# Nanobody variants against a fungal glutathione peroxidase

Target, fungal glutathione peroxidase: MAAKQAAEKFISEHAIAIFSKSYCPYCARAKGVISSLKIDQSKVGVLELDENQDGSSIQGYLGEKTGQRTVPNIFISGKHLGGCDDLLKAQSSGELEKLVASL

Starting nanobody, numbered sequentially along the chain: DVQLVESGGGLVQPGGSLRLSCAASGRTFSIYGMGWFRQAPGKEREFIGAIIWSDGKTYYALSEKGRFTISRDNSKNTLYLQMNSLRPEDTAVYYCAAVLEDGAYGEDFDYWGQGTLVTVSS

The two are predicted to dock like this:
Amino acid sequence: MAAKQAAEKFISEHAIAIFSKSYCPYCARAKGVISSLKIDQSKVGVLELDENQDGSSIQGYLGEKTGQRTVPNIFISGKHLGGCDDLLKAQSSGELEKLVASL
Amino acid sequence: DVQLVESGGGLVQPGGSLRLSCAASGRTFSIYGMGWFRQAPGKEREFIGAIIWSDGKTYYALSEKGRFTISRDNSKNTLYLQMNSLRPEDTAVYYCAAVLEDGAYGEDFDYWGQGTLVTVSS
């Protein structure tokens, strides 16, 4: 319950929400892609699960919600985008630019 | 499988420098990233920084203040940690770790070295 509420709040409060682990190379790559976007970066939220006491419970909830248990776990405008591979595919196809155009 | 062997630890005076090495062998073509961690007595293991192996880009823990530099020699499959301006609180066992590409769910590092002790003492 607490993990669901924390995750949903984080997703709702940020135009781009990244659930991450600080040491993860895939997370580092995803953050790099997002930071390169020409958007108001204050609308980007990063929650480092390894630095949050509820991190494992939040990750578990995200697995139930999305079917993805891994990090990075990325949401744009409240909708599940996916992980690092999904972000890179969206970037290369031009879809990422479209998803963030209204932000 | 990947095997990791750290070297270069030892006793160093405060303010000194030390370079640690980590030689990787085995299935090195599968490595996606490599990194450094440390663990001081009585403390949890601490992330220092890592490198994405394909492009050599480095990143560091938010707490890292720029005294440590990660680099690599791709031809030798070796990761380095250059530590400068060392302080007694840097005393710890330093671990090399690797994450593989086939670990599509590799949130943690899959392989770890035995560690090398660094003691910073006057």
């Amino acid at each position: 319950m607490a993990a669901k509420q924390a995750a949903e709040k984080f997703i709702s409060e940020h135009a781009i929400a990244i659930f991450s682990k600080s040491y993860c190379p895939y997370c580092a790559r995803a953050k790099g892609v997002i930071s390169s976007l020409k958007i108001d970066q204050s609308k980007v939220g990063v929650l480092e699960l390894d630095e949050n006491q509820d991190g494992s419970s939040i990750q578990g909830y995200l697995g139930e919600k999305t079917g993805q248990r891994t990090v990075p776990n990325i949401f744009i405008s409240g909708k599940h985008l996916g992980g690092c591979d999904d972000l890179l595919k969206a970037q290369s196809s031009g879809e990422l630019e479209k998803l963030v155009a209204s932000l | 499988d990947v095997q990791l062997v750290e070297s270069g630890g030892g006793l160093v005076q405060p303010g000194g420098s030390l370079r640690l090495s980590c030689a990787a062998s085995g299935r090195t073509f599968s490595i996606y990233g490599m990194g450094w961690f440390r663990q001081a007595p009585g403390k949890e293991r601490e992330f220092i920084g890592a490198i994405i192996w394909s492009d050599g880009k480095t990143y560091y823990a938010l707490s890292e203040k720029g005294r440590f530099t990660i680099s690599r020699d791709n031809s030798k499959n070796t990761l380095y940690l250059q530590m400068n301006s060392l302080r007694p609180e840097d005393t710890a066992v330093y671990y090399c770790a690797a994450v593989l590409e086939d670990g599509a769910y590799g949130e943690d590092f899959d392989y770890w070295g035995q560690g090398t002790l660094v003691t910073v003492s006057s």

All structures and binding effects described here are computed predictions, not measurements.

(1) G106I replaces a CDR3 glycine that grazes target Cys24 and Tyr26. The swap is predicted to render the binder neither more nor less potent, so the starting design remains the parent, the best design so far. Ile106 makes the same marginal contacts, suggesting that its added bulk finds little to rest against.

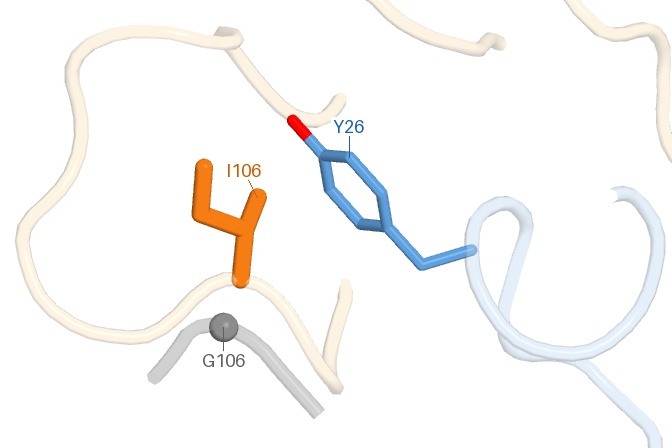
G106I beside target Tyr26, with the old side chain gray, the new one orange and target residues blue. In every panel, a dashed line is a polar contact in that particular model; the text follows the consensus of the predictions, so the two can differ.

(2) I52E changes a CDR2 isoleucine lying against target Arg29. Alongside it, E107N changes a CDR3 glutamate that forms a salt bridge with target Lys21, hydrogen-bonds to Gln59 and contacts Val71. Together they leave the modelled hold far looser than the parent's, with no reliable pose. Lost nonpolar packing and lost charge pairing could each contribute.

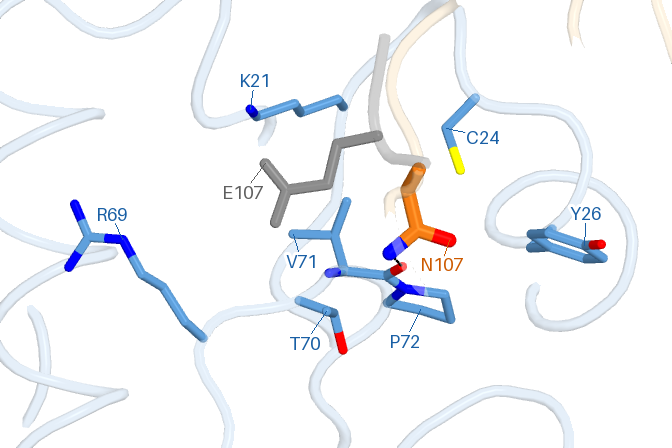
E107N among target residues including Lys21, Arg69, Thr70 and Val71.

(3) G103D adds an acidic side chain at a CDR3 position with no consistent target contact. In a word, the predicted effect is neutral, and the parent stays. Asp103 also remains clear of the target, which probably explains the tolerance.

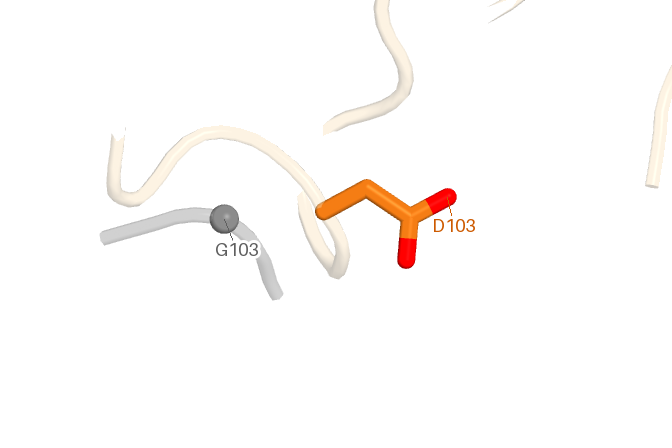
G103D, with no target residue near enough to draw.

(4) V99P replaces a CDR3 valine resting on target Pro25. The computed result is a large loss of binding relative to the parent. The mutant cannot be placed confidently on the target, perhaps because proline, with its restricted backbone and missing amide hydrogen, distorts the base of the loop.

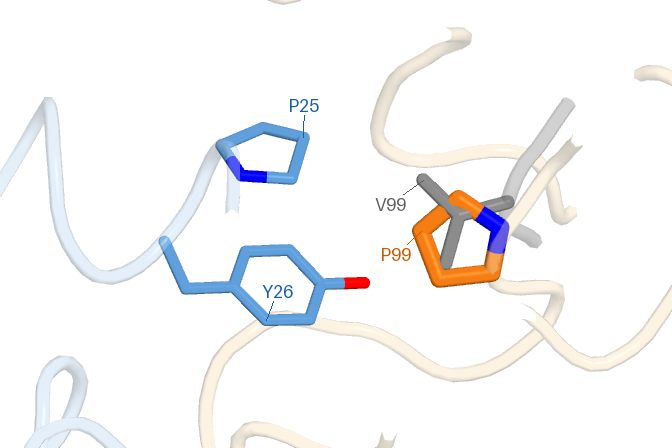
V99P beside target Pro25 and Tyr26.

(5) D108Y replaces a CDR3 aspartate that sits against target Tyr23. The mutant's predicted affinity is far lower than the parent's. No dependable pose emerges, so crowding by the ring and loss of the negative charge are only possible explanations.

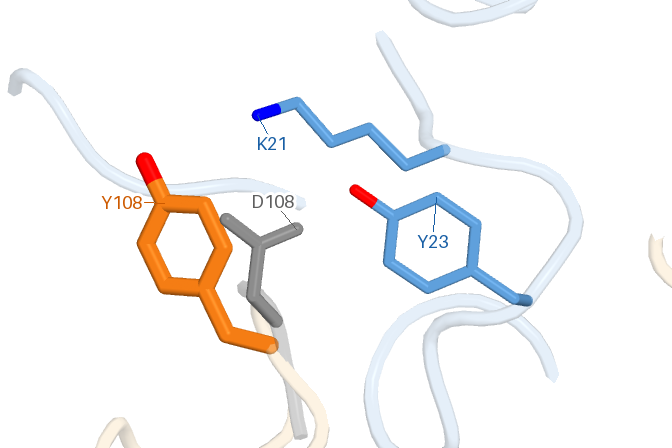
D108Y beside target Lys21 and Tyr23.

(6) F109Y adds a hydroxyl to a CDR3 ring that contacts target Tyr23 and Pro25. The swap is predicted to strengthen binding, and this mutant becomes the parent. Tyr109 keeps both contacts and hydrogen-bonds to the backbone of target Tyr23, while the backbone of binder Glu101 gains a hydrogen bond to target Tyr26. The benefit likely comes from adding a polar anchor without giving up ring packing.

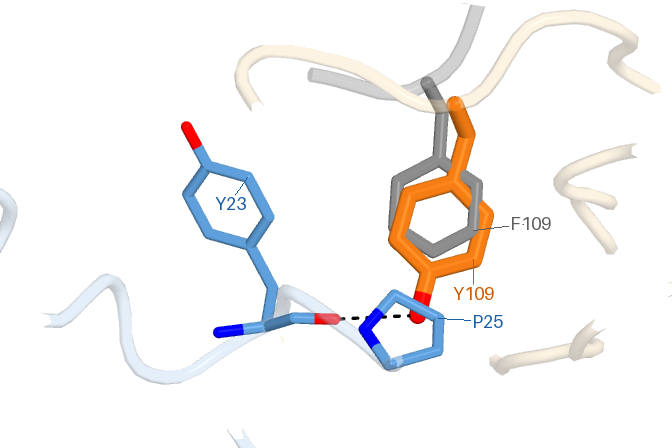
F109Y beside target Tyr23 and Pro25.

(7) K57F changes a CDR2 lysine with no persistent target contact, and L100D changes a CDR3 leucine whose backbone hydrogen-bonds to target Tyr26. The pair is predicted to render the binder more potent, and both swaps are carried forward. Phe57 brushes target Ala28, a contact binder Ile52 loses, and Asp100 only grazes target Tyr26. These contacts do not readily explain the gain, and neither swap can be credited alone.

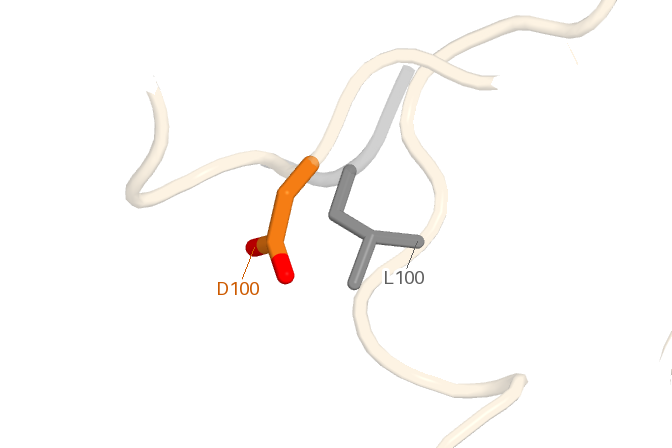
L100D, with no target residue near enough to draw.

(8) Y109D replaces the tyrosine that lies against target Tyr23 and Pro25 and bonds to the Tyr23 backbone. It leaves the modelled hold far looser than the parent's. Asp109 has no stable contact, and the pose shifts: binder Tyr105 moves onto target Tyr23 and Pro25, binder Val99 leaves Pro25, and binder Glu107 loses its hydrogen bonds to target Tyr23 and Gln59. A short, charged side chain apparently cannot stand in for the ring.

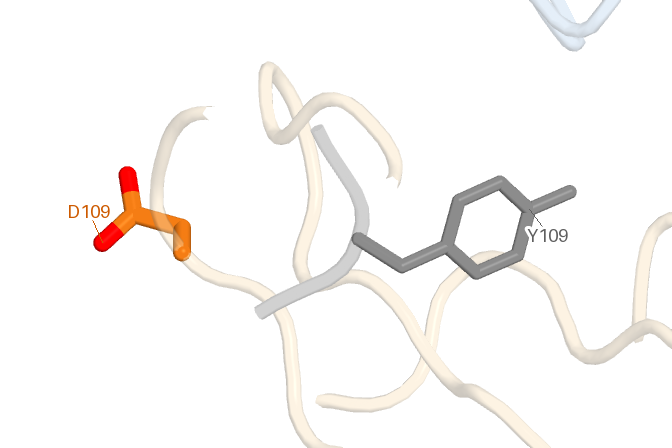
Y109D, with the old binder laid onto the new pose and no target residue near enough to draw.

(9) D108E lengthens an acidic CDR3 side chain that, in the current parent, only skims target Tyr23. In a word, the prediction is better, and the mutant becomes the parent. Glu108 makes no lasting target contact, but neighboring Glu107 gains a hydrogen bond to the backbone of target Val71. The effect may be indirect, with the loop settling differently while keeping the charge that tyrosine removes.

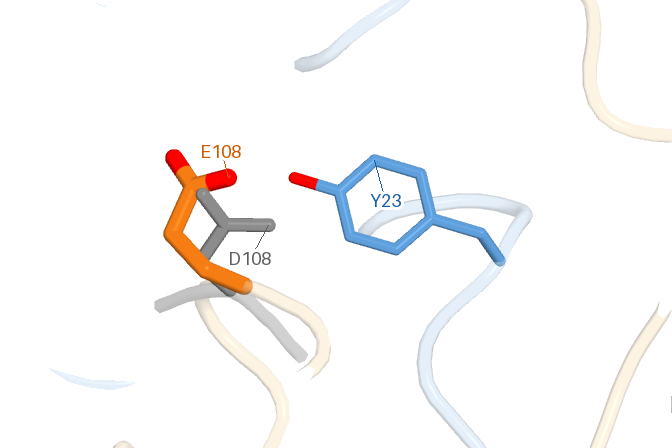
D108E beside target Tyr23.

(10) Y109M puts a flexible, nonpolar chain in place of the ring that contacts target Pro25 and hydrogen-bonds to the Tyr23 backbone. The computed result is a large loss of binding relative to the parent. Met109 retains only a glancing contact with target Tyr23, suggesting that hydrophobicity without the ring and hydroxyl is insufficient.

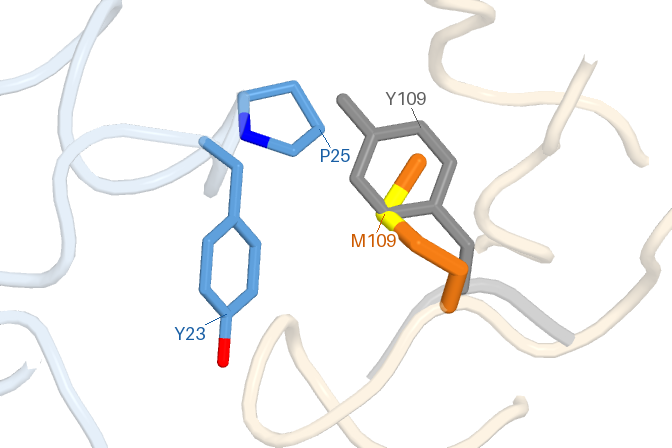
Y109M beside target Tyr23 and Pro25.

(11) Y32V shrinks a CDR1 residue that rests on target Pro25 and Tyr26. The mutant's expected affinity is lower than the parent's. Val32 still reaches both, but binder Ile52 and Tyr109 lose contact with target Pro25, and binder Phe57 with target Ala28. The larger tyrosine may help seat the surrounding loops.

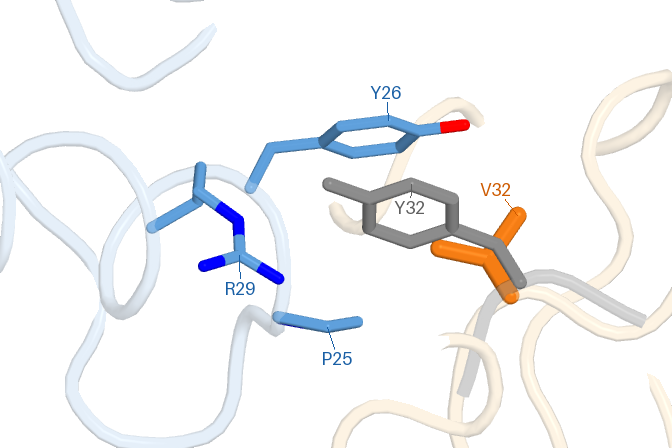
Y32V beside target Pro25, Tyr26 and Arg29.

(12) Y32W enlarges the CDR1 ring on target Pro25 and Tyr26, while Y109I removes the CDR3 ring and hydroxyl that engage target Tyr23 and Pro25. The pair is predicted to weaken binding greatly and yields no reliable pose. The other nonaromatic swaps at position 109 make Y109I a plausible cause, but the effect of Trp32 alone is unknown.

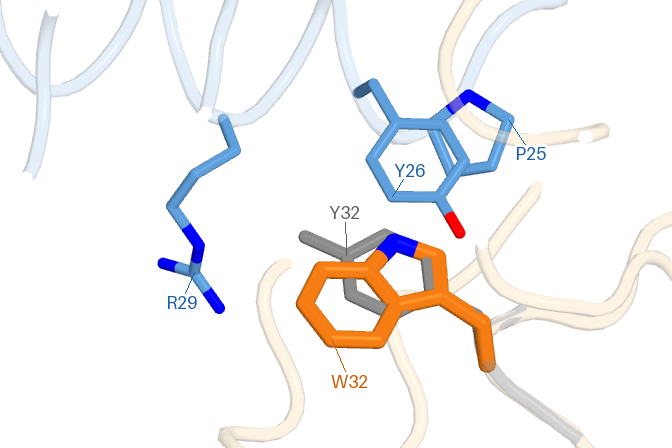
Y32W, with the mutant laid onto the earlier design's pose, beside target Pro25, Tyr26 and Arg29.

(13) Y59S shortens a CDR2 tyrosine that contacts target Tyr23, Pro25 and Ala28 and hydrogen-bonds to the Tyr23 backbone. The swap is predicted to render the binder far less potent. Ser59 merely brushes target Ala28, and binder Glu107 loses its bond to the backbone of target Val71. Serine keeps a hydroxyl but presumably lacks the ring's reach and packing surface.

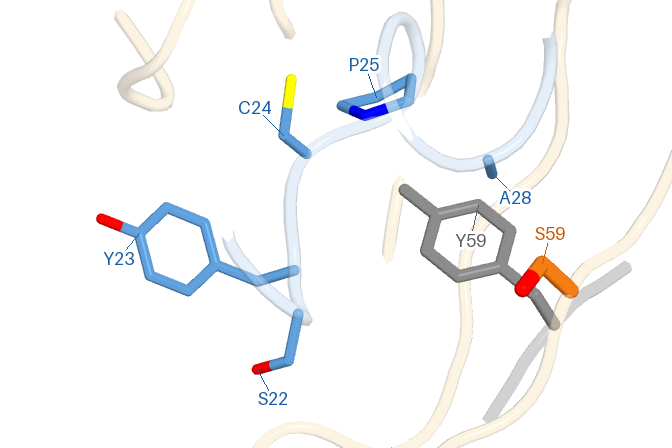
Y59S among target residues including Tyr23, Pro25 and Ala28.

(14) S54D places a negative charge at a CDR2 position in light contact with target Arg29. It leaves the modelled hold about as it was, and the parent is retained. Asp54 forms a salt bridge with Arg29, while binder Phe57 loses its contact with target Ala28. That loss, or the cost of desolvating the charges, may offset the new pairing.

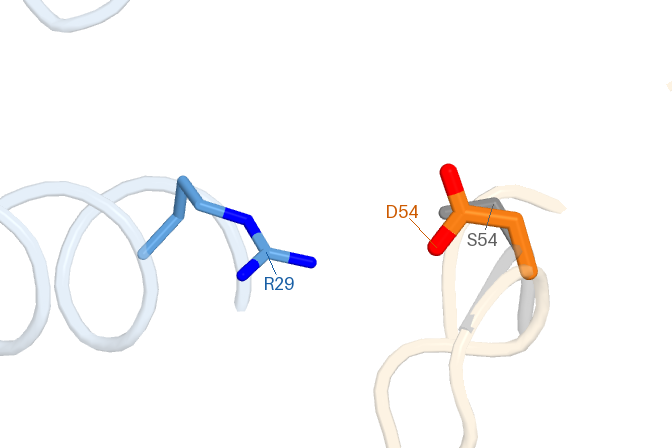
S54D beside target Arg29.

(15) S54R replaces the same serine near target Arg29, and Y105T replaces a CDR3 tyrosine that skims target Cys24, Tyr26 and Val71. In a word, the prediction is worse. Arg54 finds no stable partner, and Thr105 only grazes target Thr70. Binder Glu107 gains packing against target Val71, but binder Ile52 and Phe57 lose theirs against target Pro25 and Ala28, respectively. Repulsion from Arg29, loss of the ring, or both may be responsible.

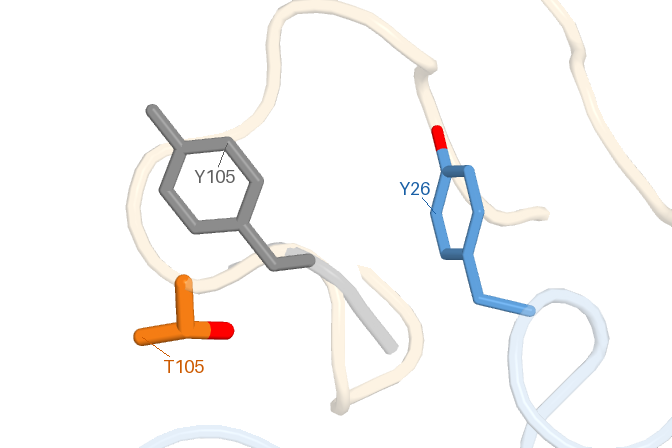
Y105T beside target Tyr26.

(16) Y59K puts a positive charge in place of the tyrosine that spans target Tyr23, Pro25 and Ala28 and bonds to the Tyr23 backbone. The computed result is a large loss of binding relative to the parent, with no trustworthy pose. Taken with Y59S, this suggests that neither length nor a hydrogen-bond donor substitutes for the phenolic ring.

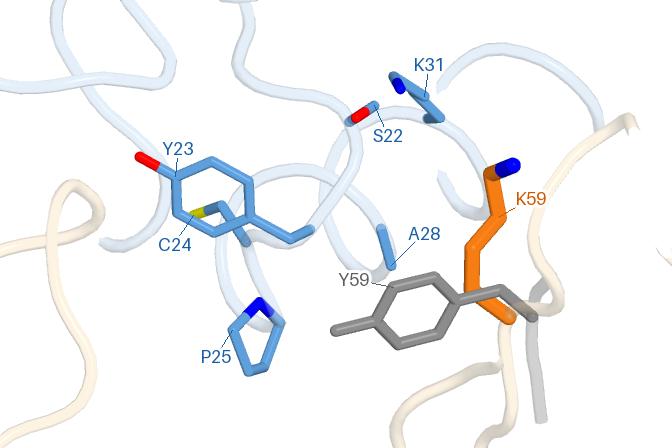
Y59K among target residues including Tyr23, Pro25, Ala28 and Lys31.

The best design overall is mutant 9, which carries K57F, L100D, D108E and F109Y and is predicted to bind far better than the starting nanobody.

Final sequence: DVQLVESGGGLVQPGGSLRLSCAASGRTFSIYGMGWFRQAPGKEREFIGAIIWSDGFTYYALSEKGRFTISRDNSKNTLYLQMNSLRPEDTAVYYCAAVDEDGAYGEEYDYWGQGTLVTVSS

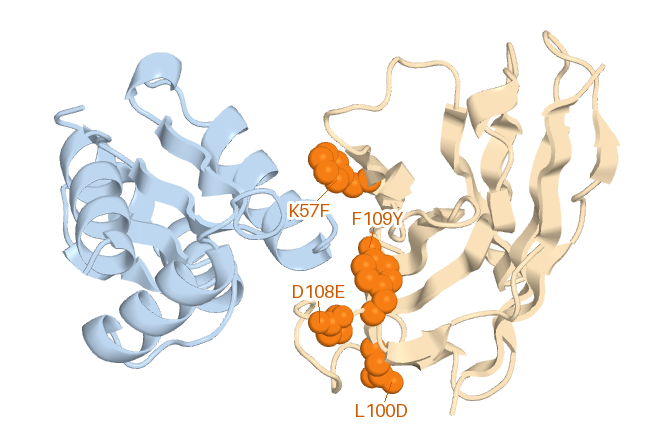
The final complex, with the target pale blue, the binder pale orange and side chains that differ from the start as orange spheres.

The predictions favor a binder that surrounds target Tyr23 and Pro25 with aromatic rings. Tyrosines at binder positions 59 and 109 are central, each contacting both residues and hydrogen-bonding to the Tyr23 backbone. Binder Tyr32, preferred over valine, covers target Pro25 and Tyr26. Binder Phe37 and Phe47 add framework contacts with target Tyr23, and binder Ile52, Phe57 and Val99 supply nonpolar packing along the helix bearing Pro25 and Ala28.

Around this core, the modelled interface pairs acidic binder residues with basic target residues: Asp55 with Arg29, and Glu107 with Lys21. Glu107 also bonds to target Gln59 and the Val71 backbone. Glutamate is favored at binder position 108, and Phe57 and Asp100 are supported only as a pair. The predictions argue against nonaromatic residues at 59 or 109, proline at 99, tyrosine at 108, and the combinations I52E with E107N and S54R with Y105T. Isoleucine at 106 and aspartate at 54 or 103 bring no clear predicted gain, even where a salt bridge forms.